# Antibody Fv against a bacterial ClpS core domain protein

The target was a bacterial adaptor protein ClpS core domain-containing protein.

Target sequence: MSAPGVLDRPDLDDGKTGRGDHVVVVYDNDANTVDEVMDILILATECSVEEAEMETWEVDNLGKSVVHQADQERCEEVAEIIRTIGIKVEVRQE

Starting heavy and light chains, each numbered sequentially: VH: QVQLVQSGAEVKKPGASVKVSCKASGYTFTTRSMNWVRQATGQGLEWMGWMLIRFNRAGYAQKFQGRVTMTRNTSISTAYMELSSLRSEDTAVYYCARLNYDEETYMPVGMDVWGQGTTVTVSS VL: QSVLTQPPSVSAAPGQKVTISCSGSSSNIGSDIRYWYQQLPGTAPKLLIYSSTSRPSGIPDRFSGSKSGTSATLGITGLQTGDEADYYCGTFVLSGGLDGVFGGGTKLTVL

Modelled complex:
């Protein structure tokens, strides 16, 4: 029986991705540094450093990036974590 | 109107646990996270953790990791904070606070509504 | 380690202007957004400023927020005796997880 979830480390035994048809989209802003964006993406999506670097580059240079794909509930959880640093994030159905 | 109403004052002995409740009204309880903040007499605000109500997930400040548990009961719109292994340093007022977001932009608005506070006194 | 540093106290006469600073440290990495809270004696904190510069509905425009570099500032003009309170800045930081953080607080005295 696991303890309540820890926001600084999402439950790894539920690390399902690609089950659903929803995506998380993150947009560029003037307030967050590249390092802040990279760190929040790793925390929220549990992606590799390499994936976070590419997604952060896309946000910085292309204005947005799709940073996660999962079912609706997981995407909304990821989005809630990401927006706490004040970056625009959306959950879309694809 | 949005309101958070907390349980009454508690007096505890060292080593005991306390569970503070926070009942929400005036908004859809599951749409916002709940934060817990404490304040010892004459001291500043100290963030303890937060709970993603919809997702039943909590995150705790490192200082409280292992002693604090945050839970909720969505059927009665109530959040809970339980602190175990109490010591005299845990004597404080404990607040729940809603972390709000703008529904159009999804940008955080901050802890916009606070409960009235629950005084917990730990004494031998 | 995340630390927001505020002066412990400030004072000014009714009708005057005061500013309260909030300085971040290198451990402030994670979020540049600053929140300001007012705590009147014996009461719960109240949100004054979010997104560093925005006021919630019901907060008069004599309260203002600004940010420059690693520092944020709360400005209060037209001081009233009812403004006598403790003022806290806050943010969320990445420190092995996503944590809320408050400054140490500033006691405002209106003389």
């Amino acid at each position: 029986m696991s303890a309540p979830g820890v926001l600084d480390r999402p439950d790894l035994d539920d690390g399902k991705t690609g089950r659903g048809d929803h995506v998380v989209v993150v947009y560029d802003n003037d307030a967050n540094t590249v390092d802040e964006v990279m760190d929040i993406l790793i925390l929220a999506t549990e992606c590799s450093v390499e994936e976070a670097e590419m997604e952060t580059w896309e946000v910085d240079n292309l204005g947005k990036s799709v940073v996660h794909q999962a079912d609706q509930e997981r995407c909304e959880e990821v989005a809630e974590i990401i927006r706490t640093i004040g970056i625009k994030v959306e959950v879309r159905q694809e | 109107q949005v309101q958070l109403v907390q349980s009454g004052a508690e007096v505890k002995k060292p080593g005991a646990s306390v569970k503070v409740s926070c009942k929400a009204s005036g908004y859809t309880f599951t749409t916002r996270s709940m934060n817990w903040v404490r304040q010892a007499t004459g001291q500043g605000l100290e963030w303890m953790g937060w709970m993603l109500i919809r997702f039943n997930r909590a995150g705790y400040a490192q200082k409280f990791q292992g002693r604090v548990t945050m839970t909720r009961n969505t059927s009665i719109s109530t959040a809970y904070m339980e602190l175990s292994s109490l010591r005299s340093e845990d004597t404080a007022v404990y607040y729940c606070a809603r972390l709000n977001y703008d529904e159009e932009t999804y940008m955080p608005v901050g802890m916009d509504v606070w409960g009235q506070g629950t005084t917990v006194t730990v004494s031998s | 380690q995340s630390v927001l540093t505020q002066p412990p106290s400030v004072s000014a006469a009714p009708g005057q202007k005061v500013t309260i600073s909030c300085s971040g440290s290198s451990s402030n990495i994670g979020s540049d957004i600053r929140y300001w809270y007012q705590q009147l004696p014996g009461t719960a904190p109240k949100l004054l400023i979010y997104s560093s510069t925005s006021r919630p509905s019901g907060i008069p425009d004599r309260f203002s927020g600004s940010k420059s570099g690693t520092s944020a500032t709360l400005g209060i003009t037209g001081l009233q005796t009812g403004d006598e309170a403790d003022y806290y800045c806050g943010t969320f930081v990445l420190s092995g997880g996503l944590d809320g953080v408050f400054g140490g607080g500033t006691k405002l005295t209106v003389l």

Every structure and every effect on binding described here was computed, not measured.

## The CDR-H2 edge and the light-chain loops

The first mutant changed heavy Ala58 to Thr in CDR-H2, where alanine had grazed target Leu7. Introducing it raised the predicted affinity, and it became the parent sequence. Thr58 made no lasting contact. Heavy Arg57 settled against target Ile81, while heavy Trp50 and light Ser31 came away from target Thr84 and Ile85, respectively. Any benefit was probably indirect, perhaps through the shape of the loop.

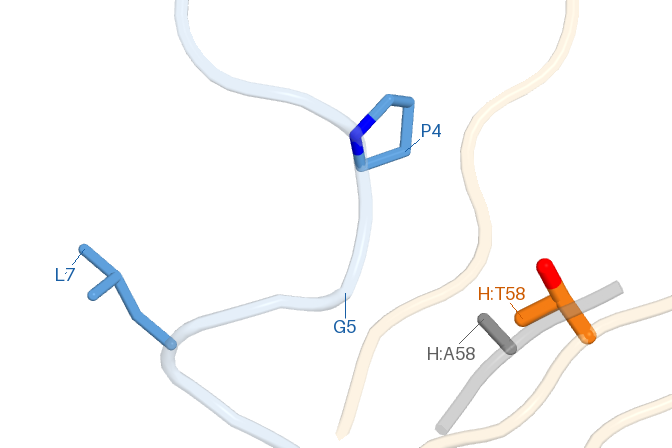
Heavy Ala58 to Thr, with the old side chain gray, the new one orange, and target Pro4, Gly5 and Leu7 blue. Each close-up shows one of several predicted models, with close polar atoms joined by dashes; the text counts only contacts that most of the models share.

Light Leu94 to Asn replaced a CDR-L3 side chain lying against target Glu36, Asp39 and Ile40. In silico, it lowered affinity and was dropped. The pose shifted, Asn94 hydrogen-bonded to the backbone of target Asp39, and light Arg34 reached target Asn32 and Gly86. A polar amide was probably a poor cover for the hydrophobic surface of target Ile40.

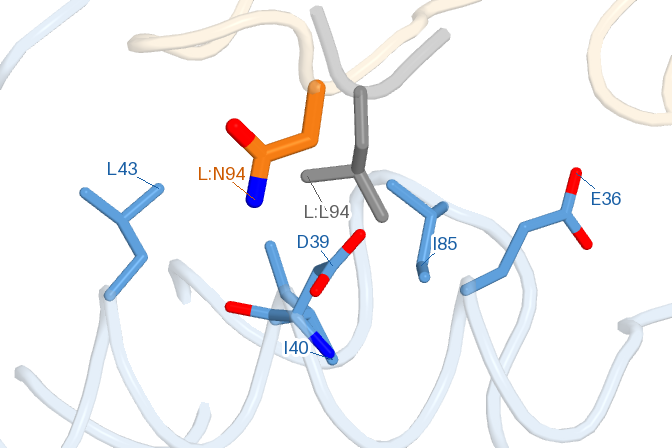
Light Leu94 to Asn beside target Glu36, Asp39 and Ile40.

Light Arg34 to Tyr altered a CDR-L1 residue that brushed target Ile85 and Gly86. The prediction showed little change from the parent sequence, so arginine stayed. Tyr34 found no steady partner, suggesting that this position contributed little directly.

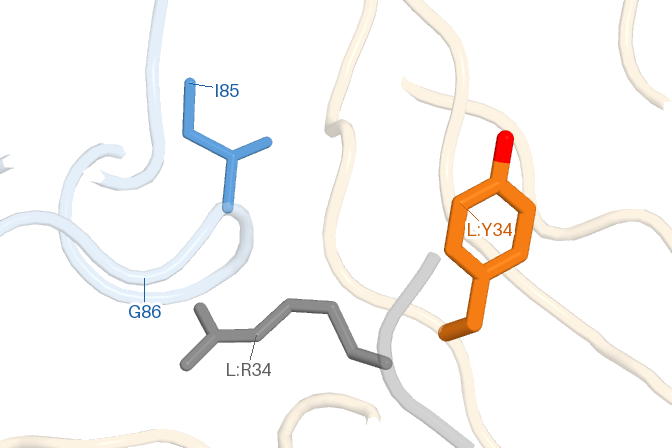
Light Arg34 to Tyr near target Ile85 and Gly86.

## The CDR-H2 tip and the interface rim

One mutant combined heavy Leu52 to Arg, Arg54 to His, Phe55 to Lys and Arg57 to Tyr. The leucine had rested on target Glu80 and Ile81, and the phenylalanine along target Glu73, Glu76 and Glu77, the glutamates that the arginines held in salt bridges. The effect was a large fall in predicted affinity, and the set was discarded. No reliable pose emerged. Losing nonpolar packing and established charge pairs together may have unseated the loop, but no single replacement could be blamed.

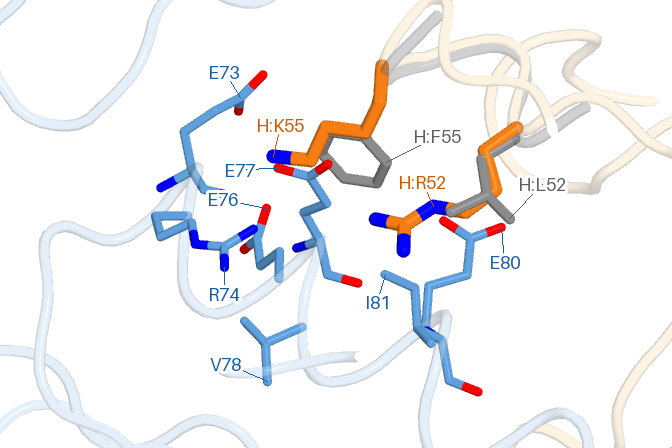
Heavy Phe55 to Lys and Leu52 to Arg, laid onto the earlier pose beside target Glu73, Glu76, Glu77, Glu80 and Ile81.

Light Ser31 to Lys lengthened a CDR-L1 residue that skimmed target Ala31, Thr33 and Glu36. Introducing lysine lowered the modelled affinity, so serine remained. The pose was too uncertain to assign contacts. This spot may suit a small side chain, despite the nearby negative charge.

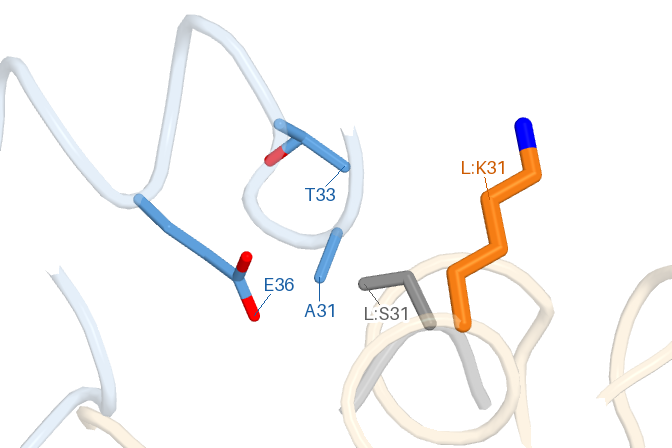
Light Ser31 to Lys near target Ala31, Thr33 and Glu36.

Heavy Thr105 to Asp added a charge at a CDR-H3 position with no persistent target contact. In silico, it raised affinity, and it joined the parent sequence. Asp105 also had no steady partner, although heavy Trp50 regained its packing against target Thr84. The contacts did not explain the gain well; altered loop conformation or longer-range electrostatics were possible causes.

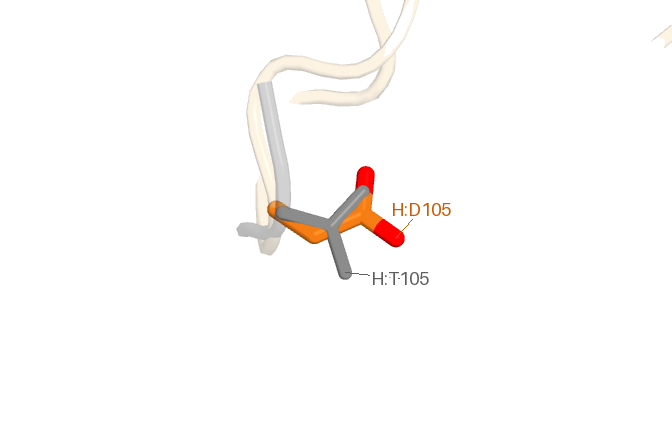
Heavy Thr105 to Asp, with no target residue near enough to draw.

The next mutant combined heavy Ser33 to Ile and Phe55 to His with light Ser31 to Asp and Leu94 to Ile. Heavy Ser33 had just reached target Glu80, and light Ser31 had no stable contact. Heavy Phe55 had covered target Glu73, Glu76 and Glu77, and light Leu94 target Glu36, Asp39 and Ile40. The prediction was a large regression from the parent sequence, and none was kept. The binder could not be placed reliably. Disturbing two packing patches while adding an acid near an acidic surface may have been responsible, though the effects could not be separated.

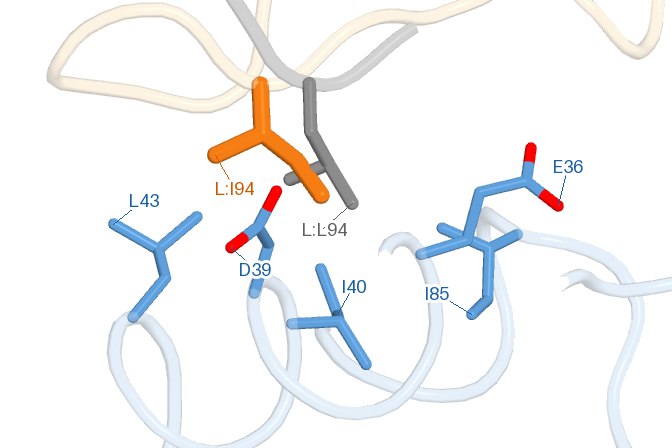
Light Leu94 to Ile beside target Glu36, Asp39 and Ile40.

## Around target Thr84 and along its helix

Light Phe92 to Trp enlarged a CDR-L3 ring that sat against target Thr84. The effect was a rise in predicted affinity, and tryptophan was carried forward. Trp92 kept that contact, and a backbone hydrogen bond appeared between light Ser31 and target Glu36. The broader ring may have filled the space better and steadied the neighboring loop.

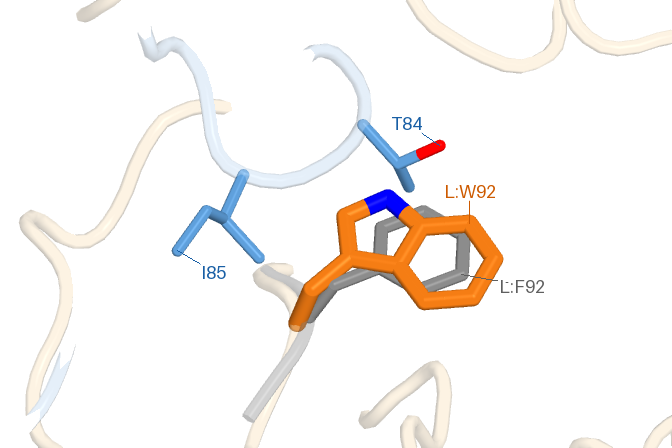
Light Phe92 to Trp beside target Thr84 and Ile85.

Heavy Arg54 to Lys, Asn56 to Ser and Arg57 to Lys came with light Gly100 to Trp. Heavy Arg54 had paired with target Glu76, and heavy Arg57 with target Glu77 while touching Ile81; the other two lacked steady contacts. Introducing the set sharply lowered the predicted affinity, and it was dropped. Both lysines kept the salt bridges, and neither the serine nor the new tryptophan engaged the target. However, light Trp92 moved from target Thr84 to Ile85, light Ser31 lost its hydrogen bond, and heavy Met107 left target Ile87. Bulk at light position 100 may have distorted CDR-L3, but this was not tested alone.

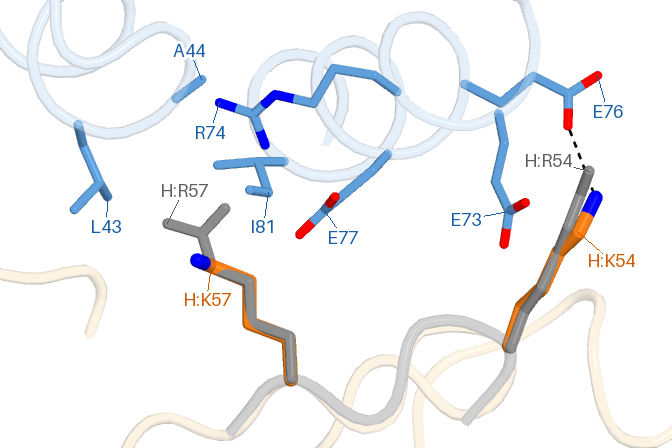
Heavy Arg57 to Lys and Arg54 to Lys near target Glu76, Glu77 and Ile81.

Heavy Tyr101 to Arg replaced a CDR-H3 ring that leaned on target Arg83. In silico, affinity fell, so tyrosine stayed. Arg101 exchanged that packing for a salt bridge to target Glu80. Its broad guanidinium group may have been awkward to accommodate beside target Arg83, outweighing the new pair.

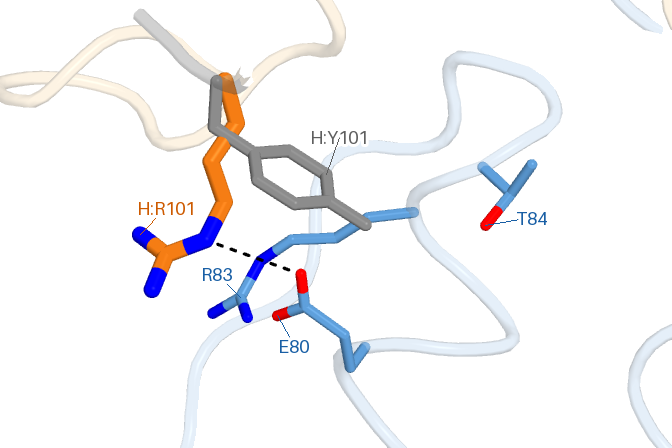
Heavy Tyr101 to Arg near target Glu80, Arg83 and Thr84.

Heavy Leu99 to Phe enlarged a CDR-H3 residue in faint contact with target Thr84. Predicted binding was about level with the parent sequence, which kept leucine. Phe99 pressed against that threonine, but light Ser31 lost its hydrogen bond, heavy Met107 left target Ile87, and light Asp32 approached the like-charged target Glu36. Gains and losses may have cancelled.

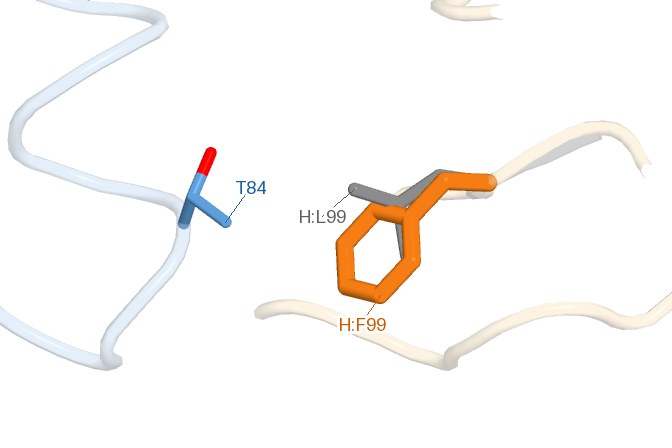
Heavy Leu99 to Phe beside target Thr84.

## CDR-H2 and its neighbors

Heavy Arg57 to Ile removed a side chain that paired with target Glu77 and touched Ile81, but also lay near the positive target Arg74. The effect was weaker predicted binding, and the mutant was set aside. Ile57 nestled against target Leu7, Arg9 and Glu77. Heavy Asn56 hydrogen-bonded to target Asp11 and heavy Thr58 bonded backbone to backbone with target Asp8, while heavy Leu52 lost target Ile81. Leaving target Glu77 without a polar partner here may have cost more than the new contacts returned.

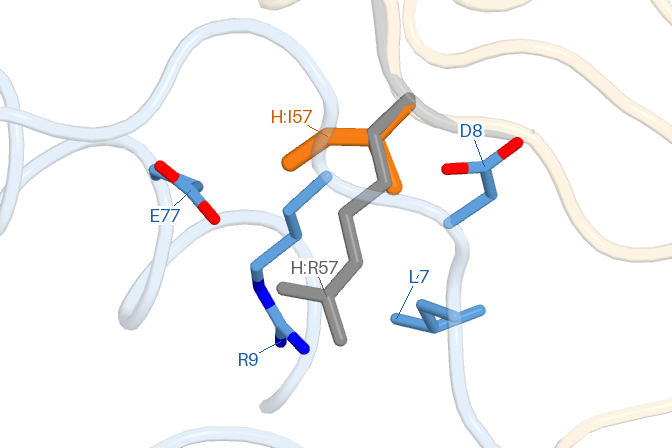
Heavy Arg57 to Ile near target Leu7, Asp8, Arg9 and Glu77, with the old binder laid onto the new pose.

Another mutant joined heavy Arg57 to Thr, Tyr106 to Gly and Met107 to Leu with light Leu94 to Val. The arginine had the contacts just described. On the target, the tyrosine had touched Arg83, the methionine Gly86, Ile87 and Lys88, and the leucine Glu36, Asp39 and Ile40. Introducing all four raised the predicted affinity, and they entered the parent sequence.

Heavy Thr57 lay against target Leu7 and Arg9 while hydrogen-bonding to Glu77, and the bonds to target Asp8 and Asp11 appeared again. Heavy Gly106 only grazed target Arg83, heavy Leu107 held target Gly86 and Ile87, and light Val94 met target Asp39, Ile40 and Ile85. Threonine may have admitted the target's N-terminal segment while still satisfying the glutamate, but the gain belonged to the group.

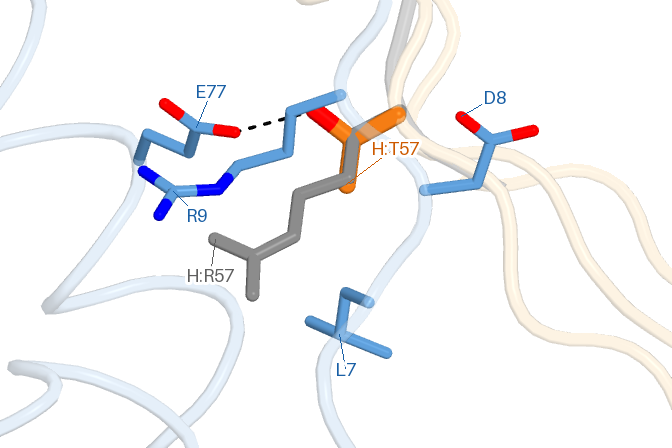
Heavy Arg57 to Thr near target Leu7, Asp8, Arg9 and Glu77, with the old binder laid onto the new pose.

Heavy Arg54 to Lys was then tried alone, at the salt bridge to target Glu76. In silico, affinity was essentially unaltered, and arginine was retained. Lys54 made the same bridge, so either cation seemed adequate. This replacement alone was therefore unlikely to explain the large loss in the earlier group that contained it.

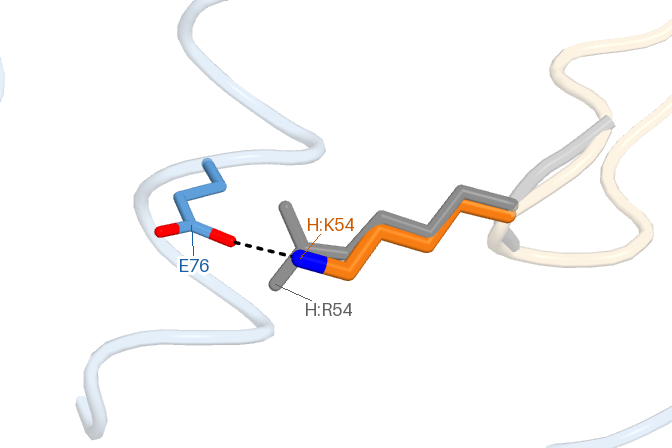
Heavy Arg54 to Lys beside target Glu76.

## CDR-L1, CDR-H3 and the periphery

Light Asp32 to Met replaced a CDR-L1 acid that lightly touched target Ala31. The prediction showed no clear change from the parent sequence, and it was not adopted. Met32 rested against target Glu36, and light Asn28 hydrogen-bonded to target Asp35. These contacts may have been too exposed to add much.

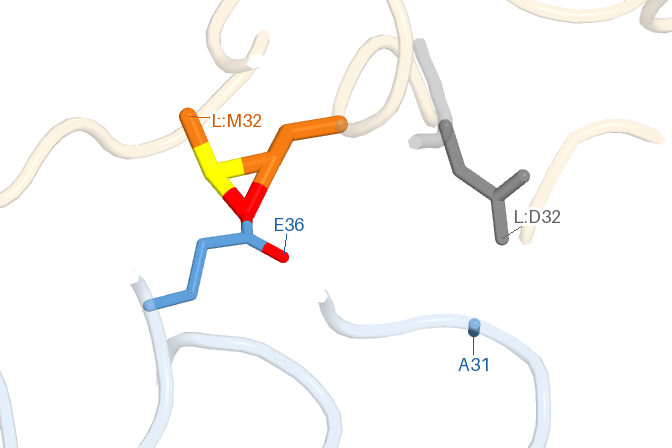
Light Asp32 to Met near target Ala31 and Glu36.

Heavy Tyr101 to Lys replaced a ring that now both lay on target Arg83 and hydrogen-bonded to Thr84. It left predicted affinity about the same, and tyrosine stayed. Lys101 only brushed target Glu80, while heavy Leu107 took up contact with target Arg83, possibly compensating. Positive charge alone thus seemed not to explain the arginine result, although the parent sequence had since changed.

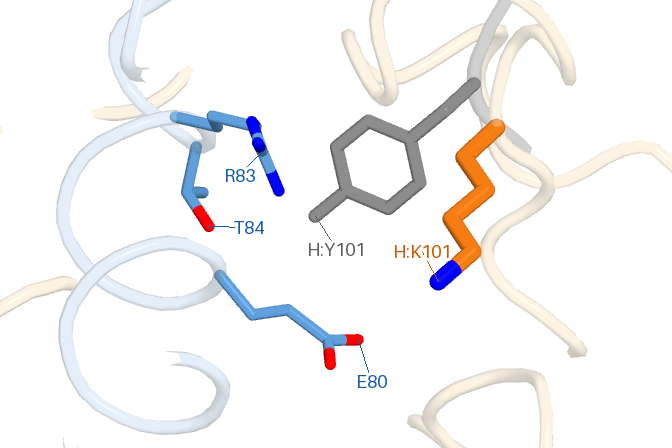
Heavy Tyr101 to Lys near target Glu80, Arg83 and Thr84.

Heavy Thr58 to Ala and Tyr101 to Val were combined with light Gly96 to Ser and Gly100 to Tyr. Heavy Thr58 and light Gly96 had bonded backbone to backbone with target Asp8 and Gly5, respectively. Heavy Tyr101 had engaged target Arg83 and Thr84, and light Gly100 had no steady contact. Introducing the set kept predicted affinity about level, and it was not carried forward.

Heavy Ala58 preserved its backbone bond, whereas light Ser96 only skimmed target Pro4 and Gly5. Neither the valine nor the new tyrosine held the target. Heavy Asp105, Leu107 and Pro108 gathered at target Arg83, suggesting again that CDR-H3 could make up for the missing ring.

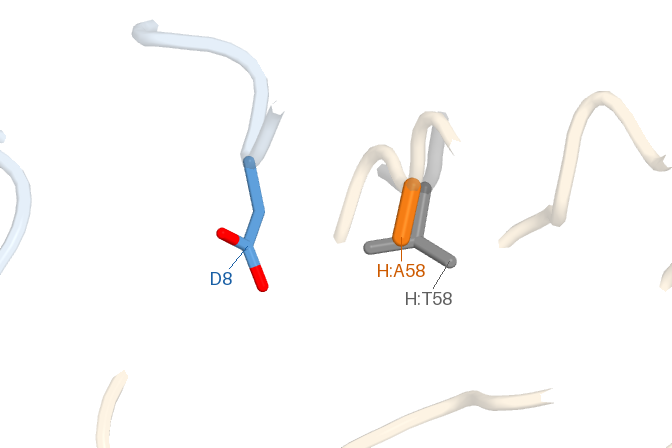
Heavy Thr58 to Ala beside target Asp8.

## The whole interface

The best design carried heavy Arg57 to Thr, Ala58 to Thr, Thr105 to Asp, Tyr106 to Gly and Met107 to Leu, with light Phe92 to Trp and Leu94 to Val. Its predicted binding was far better than that of the starting design, and its interface was modelled with confidence.

Final sequences: VH: QVQLVQSGAEVKKPGASVKVSCKASGYTFTTRSMNWVRQATGQGLEWMGWMLIRFNTTGYAQKFQGRVTMTRNTSISTAYMELSSLRSEDTAVYYCARLNYDEEDGLPVGMDVWGQGTTVTVSS VL: QSVLTQPPSVSAAPGQKVTISCSGSSSNIGSDIRYWYQQLPGTAPKLLIYSSTSRPSGIPDRFSGSKSGTSATLGITGLQTGDEADYYCGTWVVSGGLDGVFGGGTKLTVL

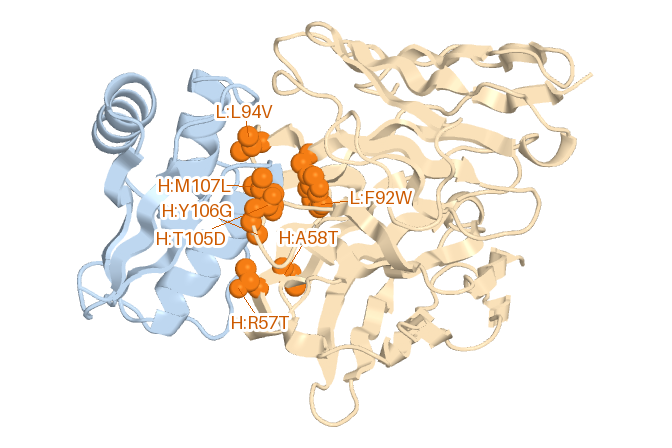
The final complex, with the target pale blue, the binder pale orange and the side chains that differ from the start as orange spheres.

The predictions favored nonpolar cover for target Ile40 and the stretch from Thr84 to Ile87. This came from a large aromatic at light 92, an aliphatic residue at light 94, light Leu98, and heavy Trp50, Leu107 and Pro108. Along the target's acidic helix, the favored designs kept heavy Leu52 and Phe55 for packing, though neither was varied alone, and either Arg or Lys served at heavy 54.

At heavy 57, the preferred design had a small polar side chain that bonded to target Glu77, while heavy 56 and the backbone of heavy 58 held the target's N-terminal segment. Heavy Thr58 and Asp105 helped when introduced despite making no steady contact then, and heavy 101 tolerated losing its ring.

The predictions disfavored Asn at light 94, Lys at light 31, Arg at heavy 101, Ile at heavy 57 and wholesale replacement of the CDR-H2 tip. They gave no reward for a new salt bridge or hydrogen bond when the residue making it gave up its packing.